Side-chain swaps in a nanobody designed against ribosomal protein bS6

The starting nanobody covered a surface of β-strands on small ribosomal subunit protein bS6 from Candidatus Collierbacteria, where aliphatic and aromatic side chains lay among charged ones. All structures and binding effects described here were computed, and none was measured.

Target sequence: METQYELIALFPTKMNDIMAEKTLADLSKASKFKVVEVDKWGIKQLAYPIKKETKAYYLRLVIEGGDTKTLANSLKLDESLLRHLLVKSDAKVPAKKAVKVGKETK

Starting nanobody sequence: QVQLQESGGGLVQAGGSLRLSCAAAGRTSSIVSTGWFRQAPGKEREFVGTMILQVDSTYYADSVKGRFIISRDNAKNTVYLQMNSLKPEDTAVYYCAASGRIRRNSDDFDYWGQGTQVTVSS

Residues were numbered sequentially along each chain. In the binder's CDR2 loop, I52, Q54, V55, S57 and Y59 together covered target I8, L10, W41 and L85. In CDR3, I102 rested against target E6, I8, L85 and V87, while R103 and R104 formed salt bridges with target D90 and D39, respectively. Each candidate was made from and compared with the best design so far, called the reference.

The first candidate, S57Y in CDR2, was predicted to bind much more tightly. Serine had touched only target W41, whereas tyrosine also reached target K44 and Y58 and hydrogen-bonded to target E104. The ring probably buried enough additional surface to outweigh the salt bridge between binder R104 and target D39, which was lost as the pose shifted. This candidate became the reference.

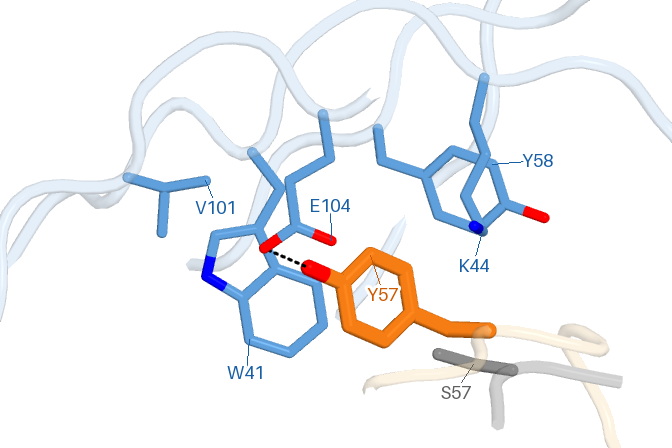
S57Y is shown with target W41, K44, Y58 and E104, with the old side chain gray, the new one orange and target residues blue. Throughout, dashed lines are the polar contacts of just the one model drawn; the discussion ignores those that don't recur across predictions.

Combining I52V, Y57S and Y59V in CDR2 with R101K in CDR3 greatly reduced predicted binding. The nanobody could no longer be placed reliably, so its new contacts were unknown. The CDR2 swaps all shrank side chains that had touched the target, including those against target W41, but no single swap could be blamed.

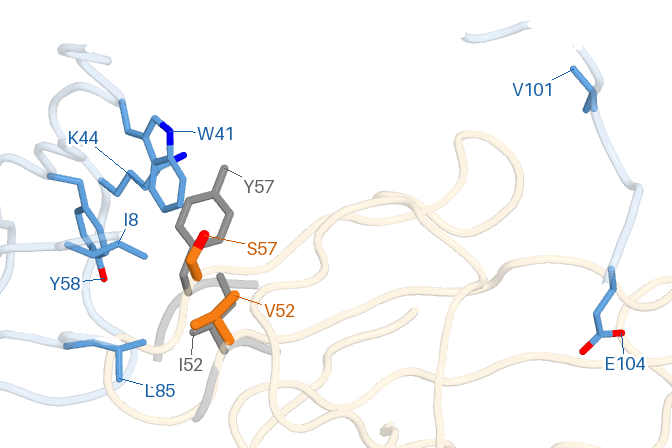
Y57S and I52V are shown with target I8, W41, K44 and Y58.

A candidate carrying V55I, Y57L, R101S and I102L was predicted to bind far more weakly. In the reference, binder V55 had fitted among target I8, L10, Y58 and H84, and binder I102 had shared target I8 with it. These hydrophobic contacts may have been sensitive to shape, but no dependable pose emerged, and the changes at binder positions 57 and 101 could equally have contributed.

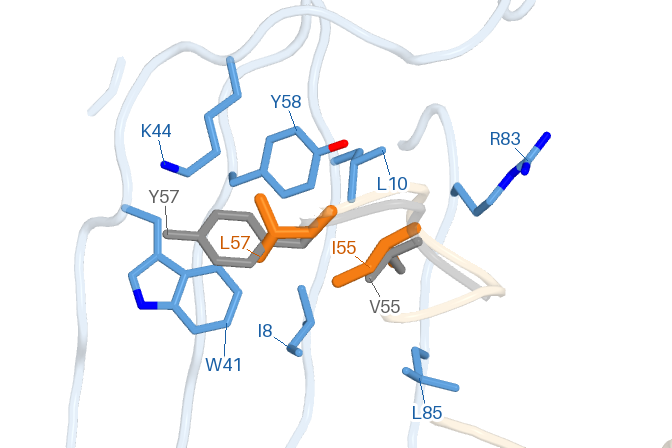
V55I and Y57L are shown with target I8, L10, W41 and Y58.

The swaps Q54F, R101N, I102W and R104K were together predicted to destabilize the complex severely. Binder Q54 and I102 had both lain against target L85, and Q54 had hydrogen-bonded to the backbone of target H84. Two bulky aromatic side chains may have crowded this region, although the resulting placement was too uncertain to show it.

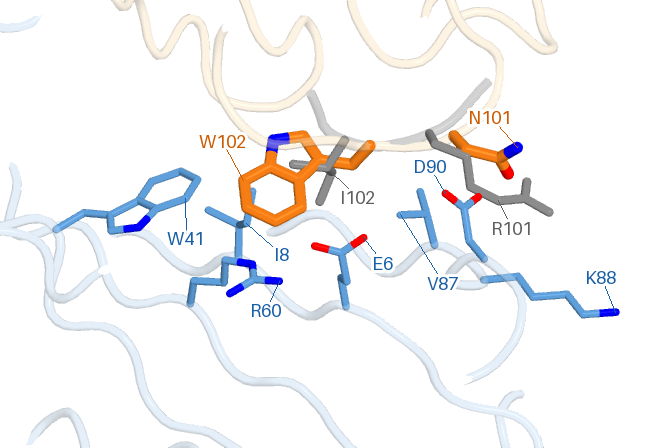
I102W and R101N are overlaid on the earlier pose, near target E6, I8, V87, K88 and D90.

On its own, I102L in CDR3 reduced predicted binding. Leucine kept the contacts with target E6, I8 and V87 but lost target L85 as the nanobody moved. The two side chains are equal in size and branch at different carbons, so shape probably accounted for the poorer fit in this setting.

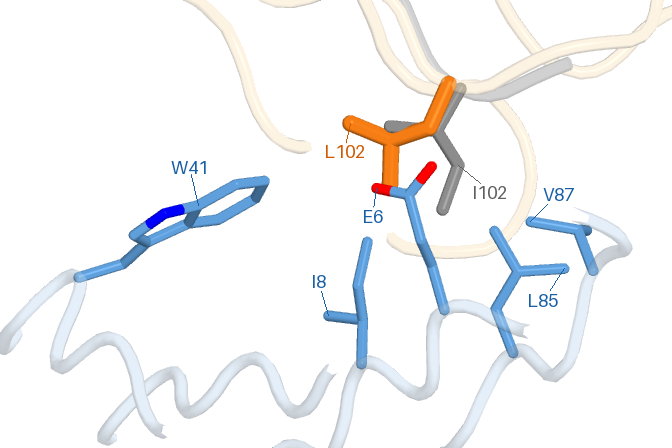
I102L is shown with target E6, I8, L85 and V87.

With Y57T, the nanobody was predicted to bind much more weakly. Threonine only grazed target W41 and Y58 and gave up tyrosine's contacts with target K44 and E104. In the shifted pose, binder I52 also left target I8, and binder V55 no longer packed against target Y58. The short, branched side chain appeared unable to span the space the ring had filled.

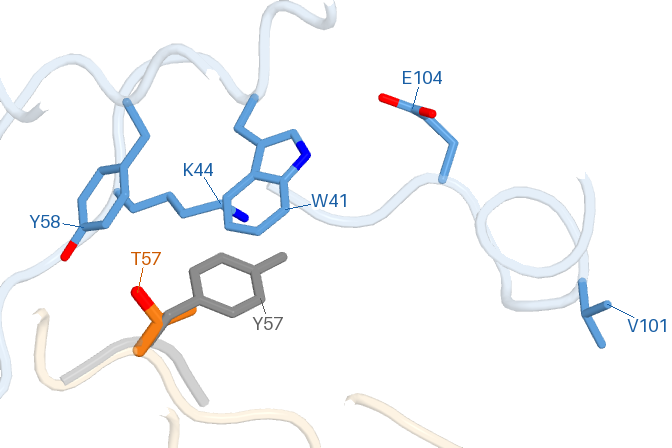
Y57T is shown with target W41, K44, Y58 and E104.

The combination of Q54A, D56A and T58F in CDR2 with I102L in CDR3 was predicted to stabilize the complex. The pose shifted, and CDR2 engaged the target loop from L46 to Y48. Binder A54 exchanged glutamine's hydrogen bond to target H84 for backbone bonds to target Y48 and R83. Binder A56 gave up aspartate's salt bridge with target R83, nestled against target L46 and Y48, and hydrogen-bonded through its backbone to target A47 and Y58. Binder F58 rested on target A47, where threonine had only brushed other residues.

In CDR3, L102 traded target L85 and V87 for W41 and R60 and gained a backbone hydrogen bond to target E6. The salt bridge to target D39 returned, while that to target D90 was lost. The small alanines plausibly let the CDR2 backbone approach more closely, but the gain belonged to the group, which included a swap that had been unfavorable alone. All four were carried into the new reference.

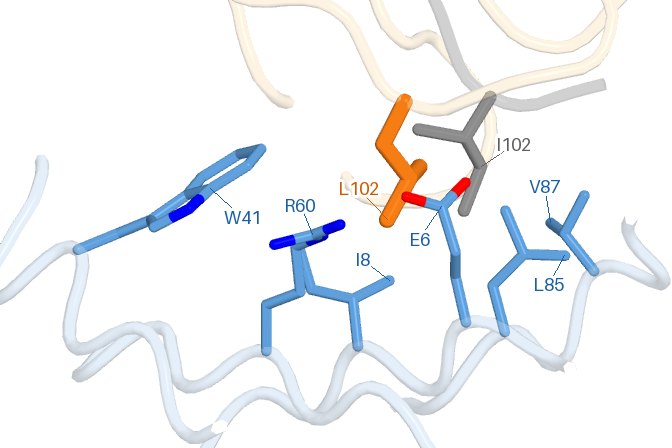
I102L is shown with target E6, I8, W41, R60, L85 and V87.

Together, Y57S, Y59F, R104Y and S106G reduced predicted binding. Binder S57 kept only target Y58, and binder F59 lay against target W41 and V101 without tyrosine's hydrogen bonds. Binder Y104 replaced salt bridges to target D39 and E104 with hydrogen bonds to target E6 and R60, while binder position 106 had no persistent contact either way. The new interactions apparently did not repay the losses.

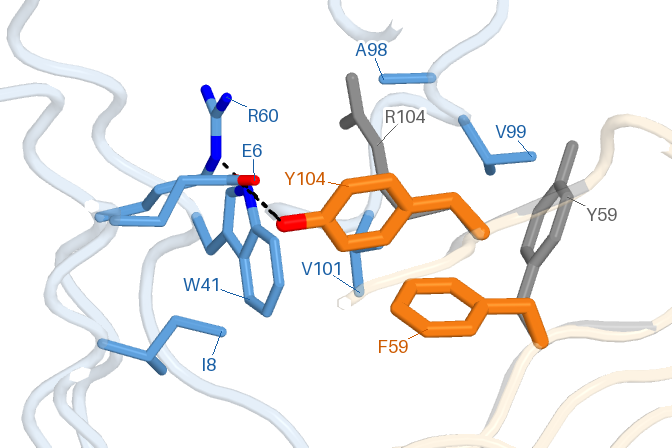
R104Y and Y59F are shown near target E6, W41, R60 and V101, with the old binder overlaid on the new pose.

The single swap Y57V was predicted to destabilize the complex greatly. Tyrosine had contacted target W41, Y58 and E104, and with valine no reliable arrangement was found. As with threonine, a short side chain branched at its β-carbon seemed poorly suited to this site.

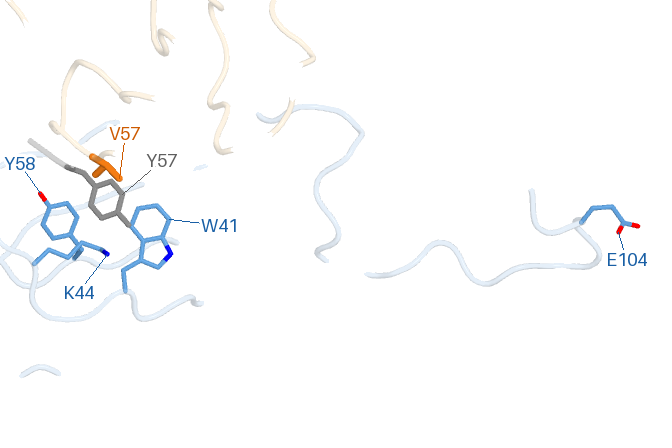
Y57V is shown with target W41, K44, Y58 and E104.

For Y57L, F58T, R104G and D108N together, predicted binding was essentially unchanged. Binder L57 reached target W41, K44 and Y58, suggesting that leucine could supply much of the ring's packing in this setting. Binder T58 only skimmed target A47, binder G104 lost arginine's salt bridges, and position 108 still made no lasting contact. Those salt bridges thus seemed dispensable here, and the reference was retained.

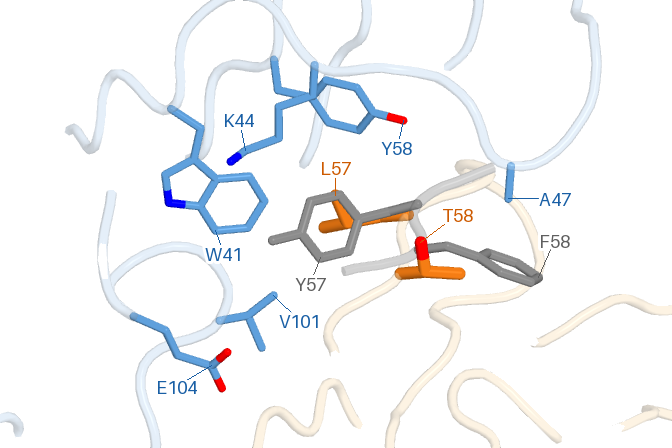
Y57L and F58T are shown with target W41, K44, A47 and Y58.

Y59K in CDR2 left predicted binding about the same. Tyrosine had touched target K103 and E104 and hydrogen-bonded to their backbone, whereas lysine found no steady partner. These contacts near the target's C-terminus probably contributed little, and the swap was not kept.

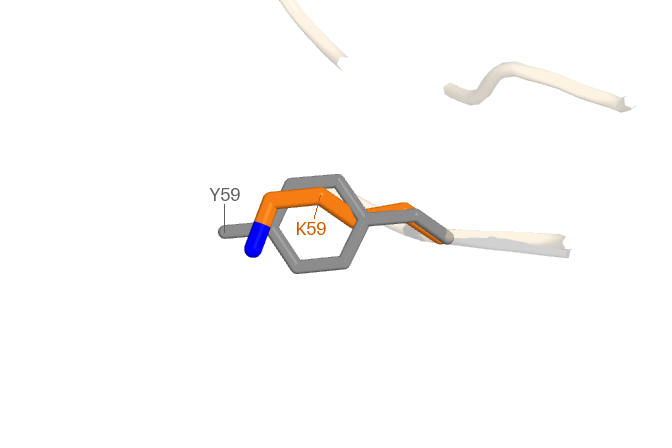
Y59K is shown with the old binder overlaid on the new pose and no target residue close enough to draw.

Y57E in CDR2, combined with L102I, N105L and S106V in CDR3, sharply reduced predicted binding and left the pose uncertain. Binder L102 had lain against target E6, I8, W41 and R60, and binder N105 had hydrogen-bonded to the backbone of target G102. A charged glutamate may have been a poor partner for the rings of target W41 and Y58, but its effect could not be separated from the others.

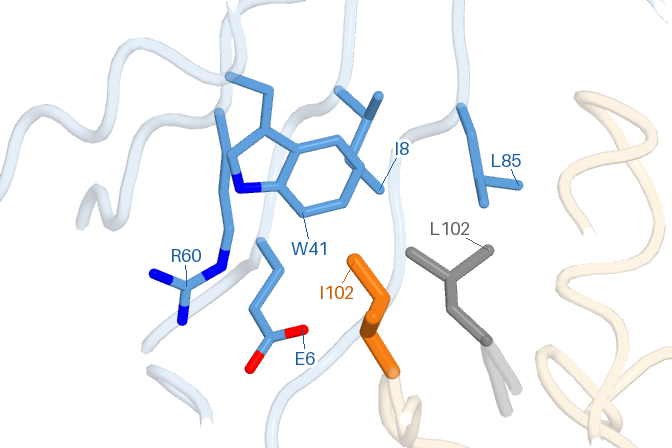
L102I is shown with target E6, I8, W41, R60 and L85.

Y59P in CDR2 improved predicted binding. Like lysine, proline lost the contacts with target K103 and E104 and made no stable ones of its own. Elsewhere, binder Y57 regained target K44, and binder I52 left target W41. The contacts did not readily explain the gain, although proline may have restrained the backbone in a useful shape. This candidate became the reference.

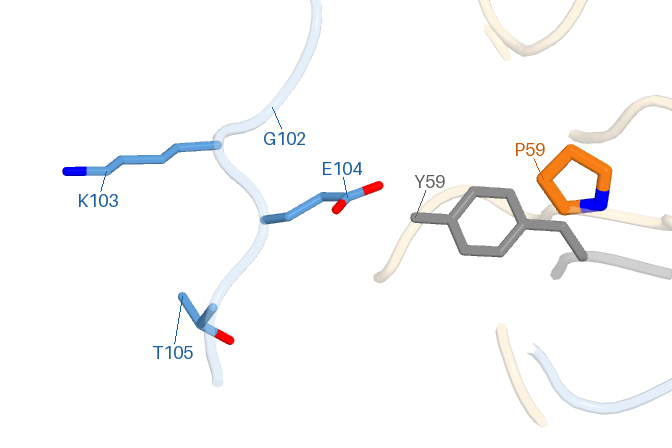
Y59P is shown with target G102, K103, E104 and T105.

The candidate with Y57G, F58L, R104Y and D107N was predicted to bind far more weakly. Glycine gave up all of tyrosine's packing, and binder residue 58 moved from target A47 onto target W41 and Y58. Binder Y104 added hydrogen bonds to target E6 and R60, while binder position 107 remained unengaged. The shifted CDR2 also lost backbone bonds to target Y48 and R83, so its losses probably outweighed the new contacts.

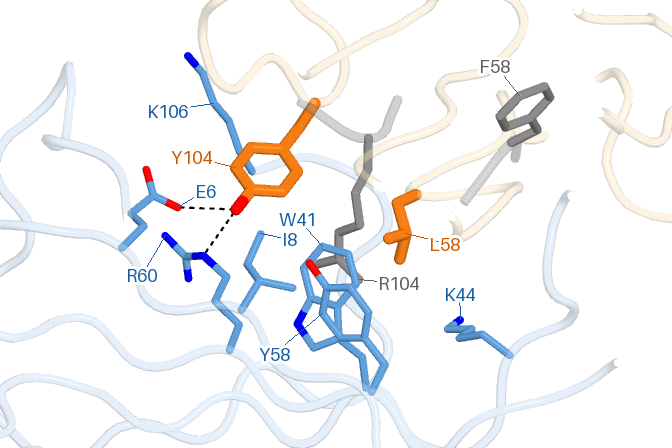
R104Y and F58L are shown with target E6, W41, Y58 and R60.

Y57I alone was predicted to destabilize the complex strongly. Isoleucine touched target A47 and made a backbone hydrogen bond to target Y58, but lost tyrosine's packing against target W41, K44 and Y58. Alongside the threonine and valine results, this suggested that hydrophobicity was not enough and that β-branching fitted poorly here.

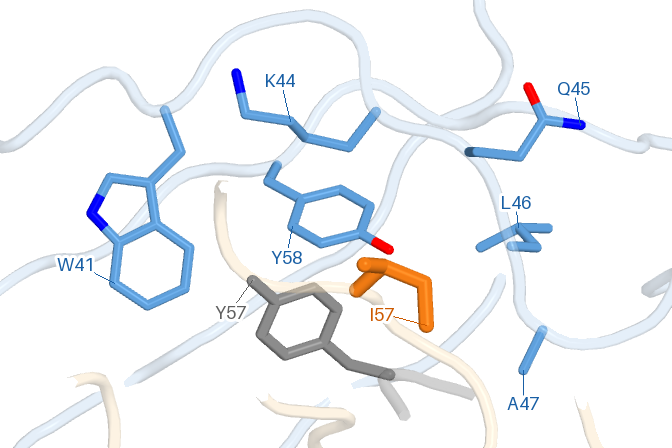
Y57I is shown with target W41, K44, A47 and Y58.

With F58W in CDR2, predicted binding was greatly reduced. Phenylalanine had rested on target A47, and the tryptophan variant could not be positioned with confidence. The larger ring may not have fitted beside the target loop.

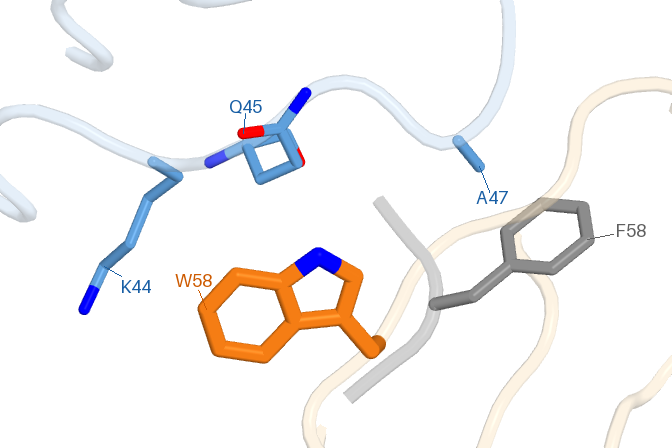
F58W is overlaid on the earlier pose, near target K44, Q45 and A47.

The A56E candidate was predicted to bind much more weakly. Glutamate kept its contacts with target Y48 and Y58 but lost target L46 and the backbone pairing with target A47. Neighboring binder L53 and A54 lost their backbone bonds to target Y48 and R83, respectively. The longer, charged side chain probably held CDR2 away from the target loop.

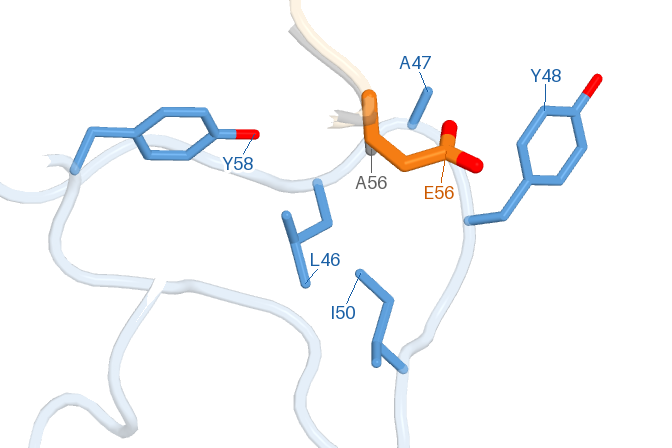
A56E is shown with target L46, A47, Y48 and Y58.

The best design overall was the Y59P candidate, which carried Q54A, D56A, S57Y, T58F, Y59P and I102L. It had a confidently modelled interface and was predicted to bind much more tightly than the starting nanobody.

Final nanobody sequence: QVQLQESGGGLVQAGGSLRLSCAAAGRTSSIVSTGWFRQAPGKEREFVGTMILAVAYFPYADSVKGRFIISRDNAKNTVYLQMNSLKPEDTAVYYCAASGRLRRNSDDFDYWGQGTQVTVSS

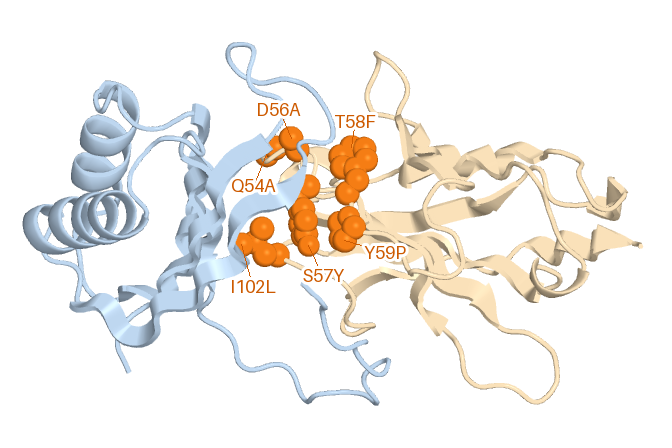
The final complex is shown with the target pale blue, the binder pale orange and the side chains that differ from the start as orange spheres.

Taken together, the predictions favored an interface carried mainly by binder positions 53 to 58. Position 57 needed a side chain able to lie against target W41 and Y58, with tyrosine best supported and leucine tolerated in one combination. Alanine at binder positions 54 and 56 accompanied backbone hydrogen bonds to target A47, Y58 and R83, although only position 56 was tested alone. Binder V55 covered target L10 and L85, binder F58 met target A47, and proline was favored at binder position 59 without a lasting contact. In CDR3, a medium-sized aliphatic side chain at position 102 covered target E6 and I8, while salt bridges appeared dispensable. The predictions argued against small or β-branched residues at binder position 57, glutamate at 56 and tryptophan at 58.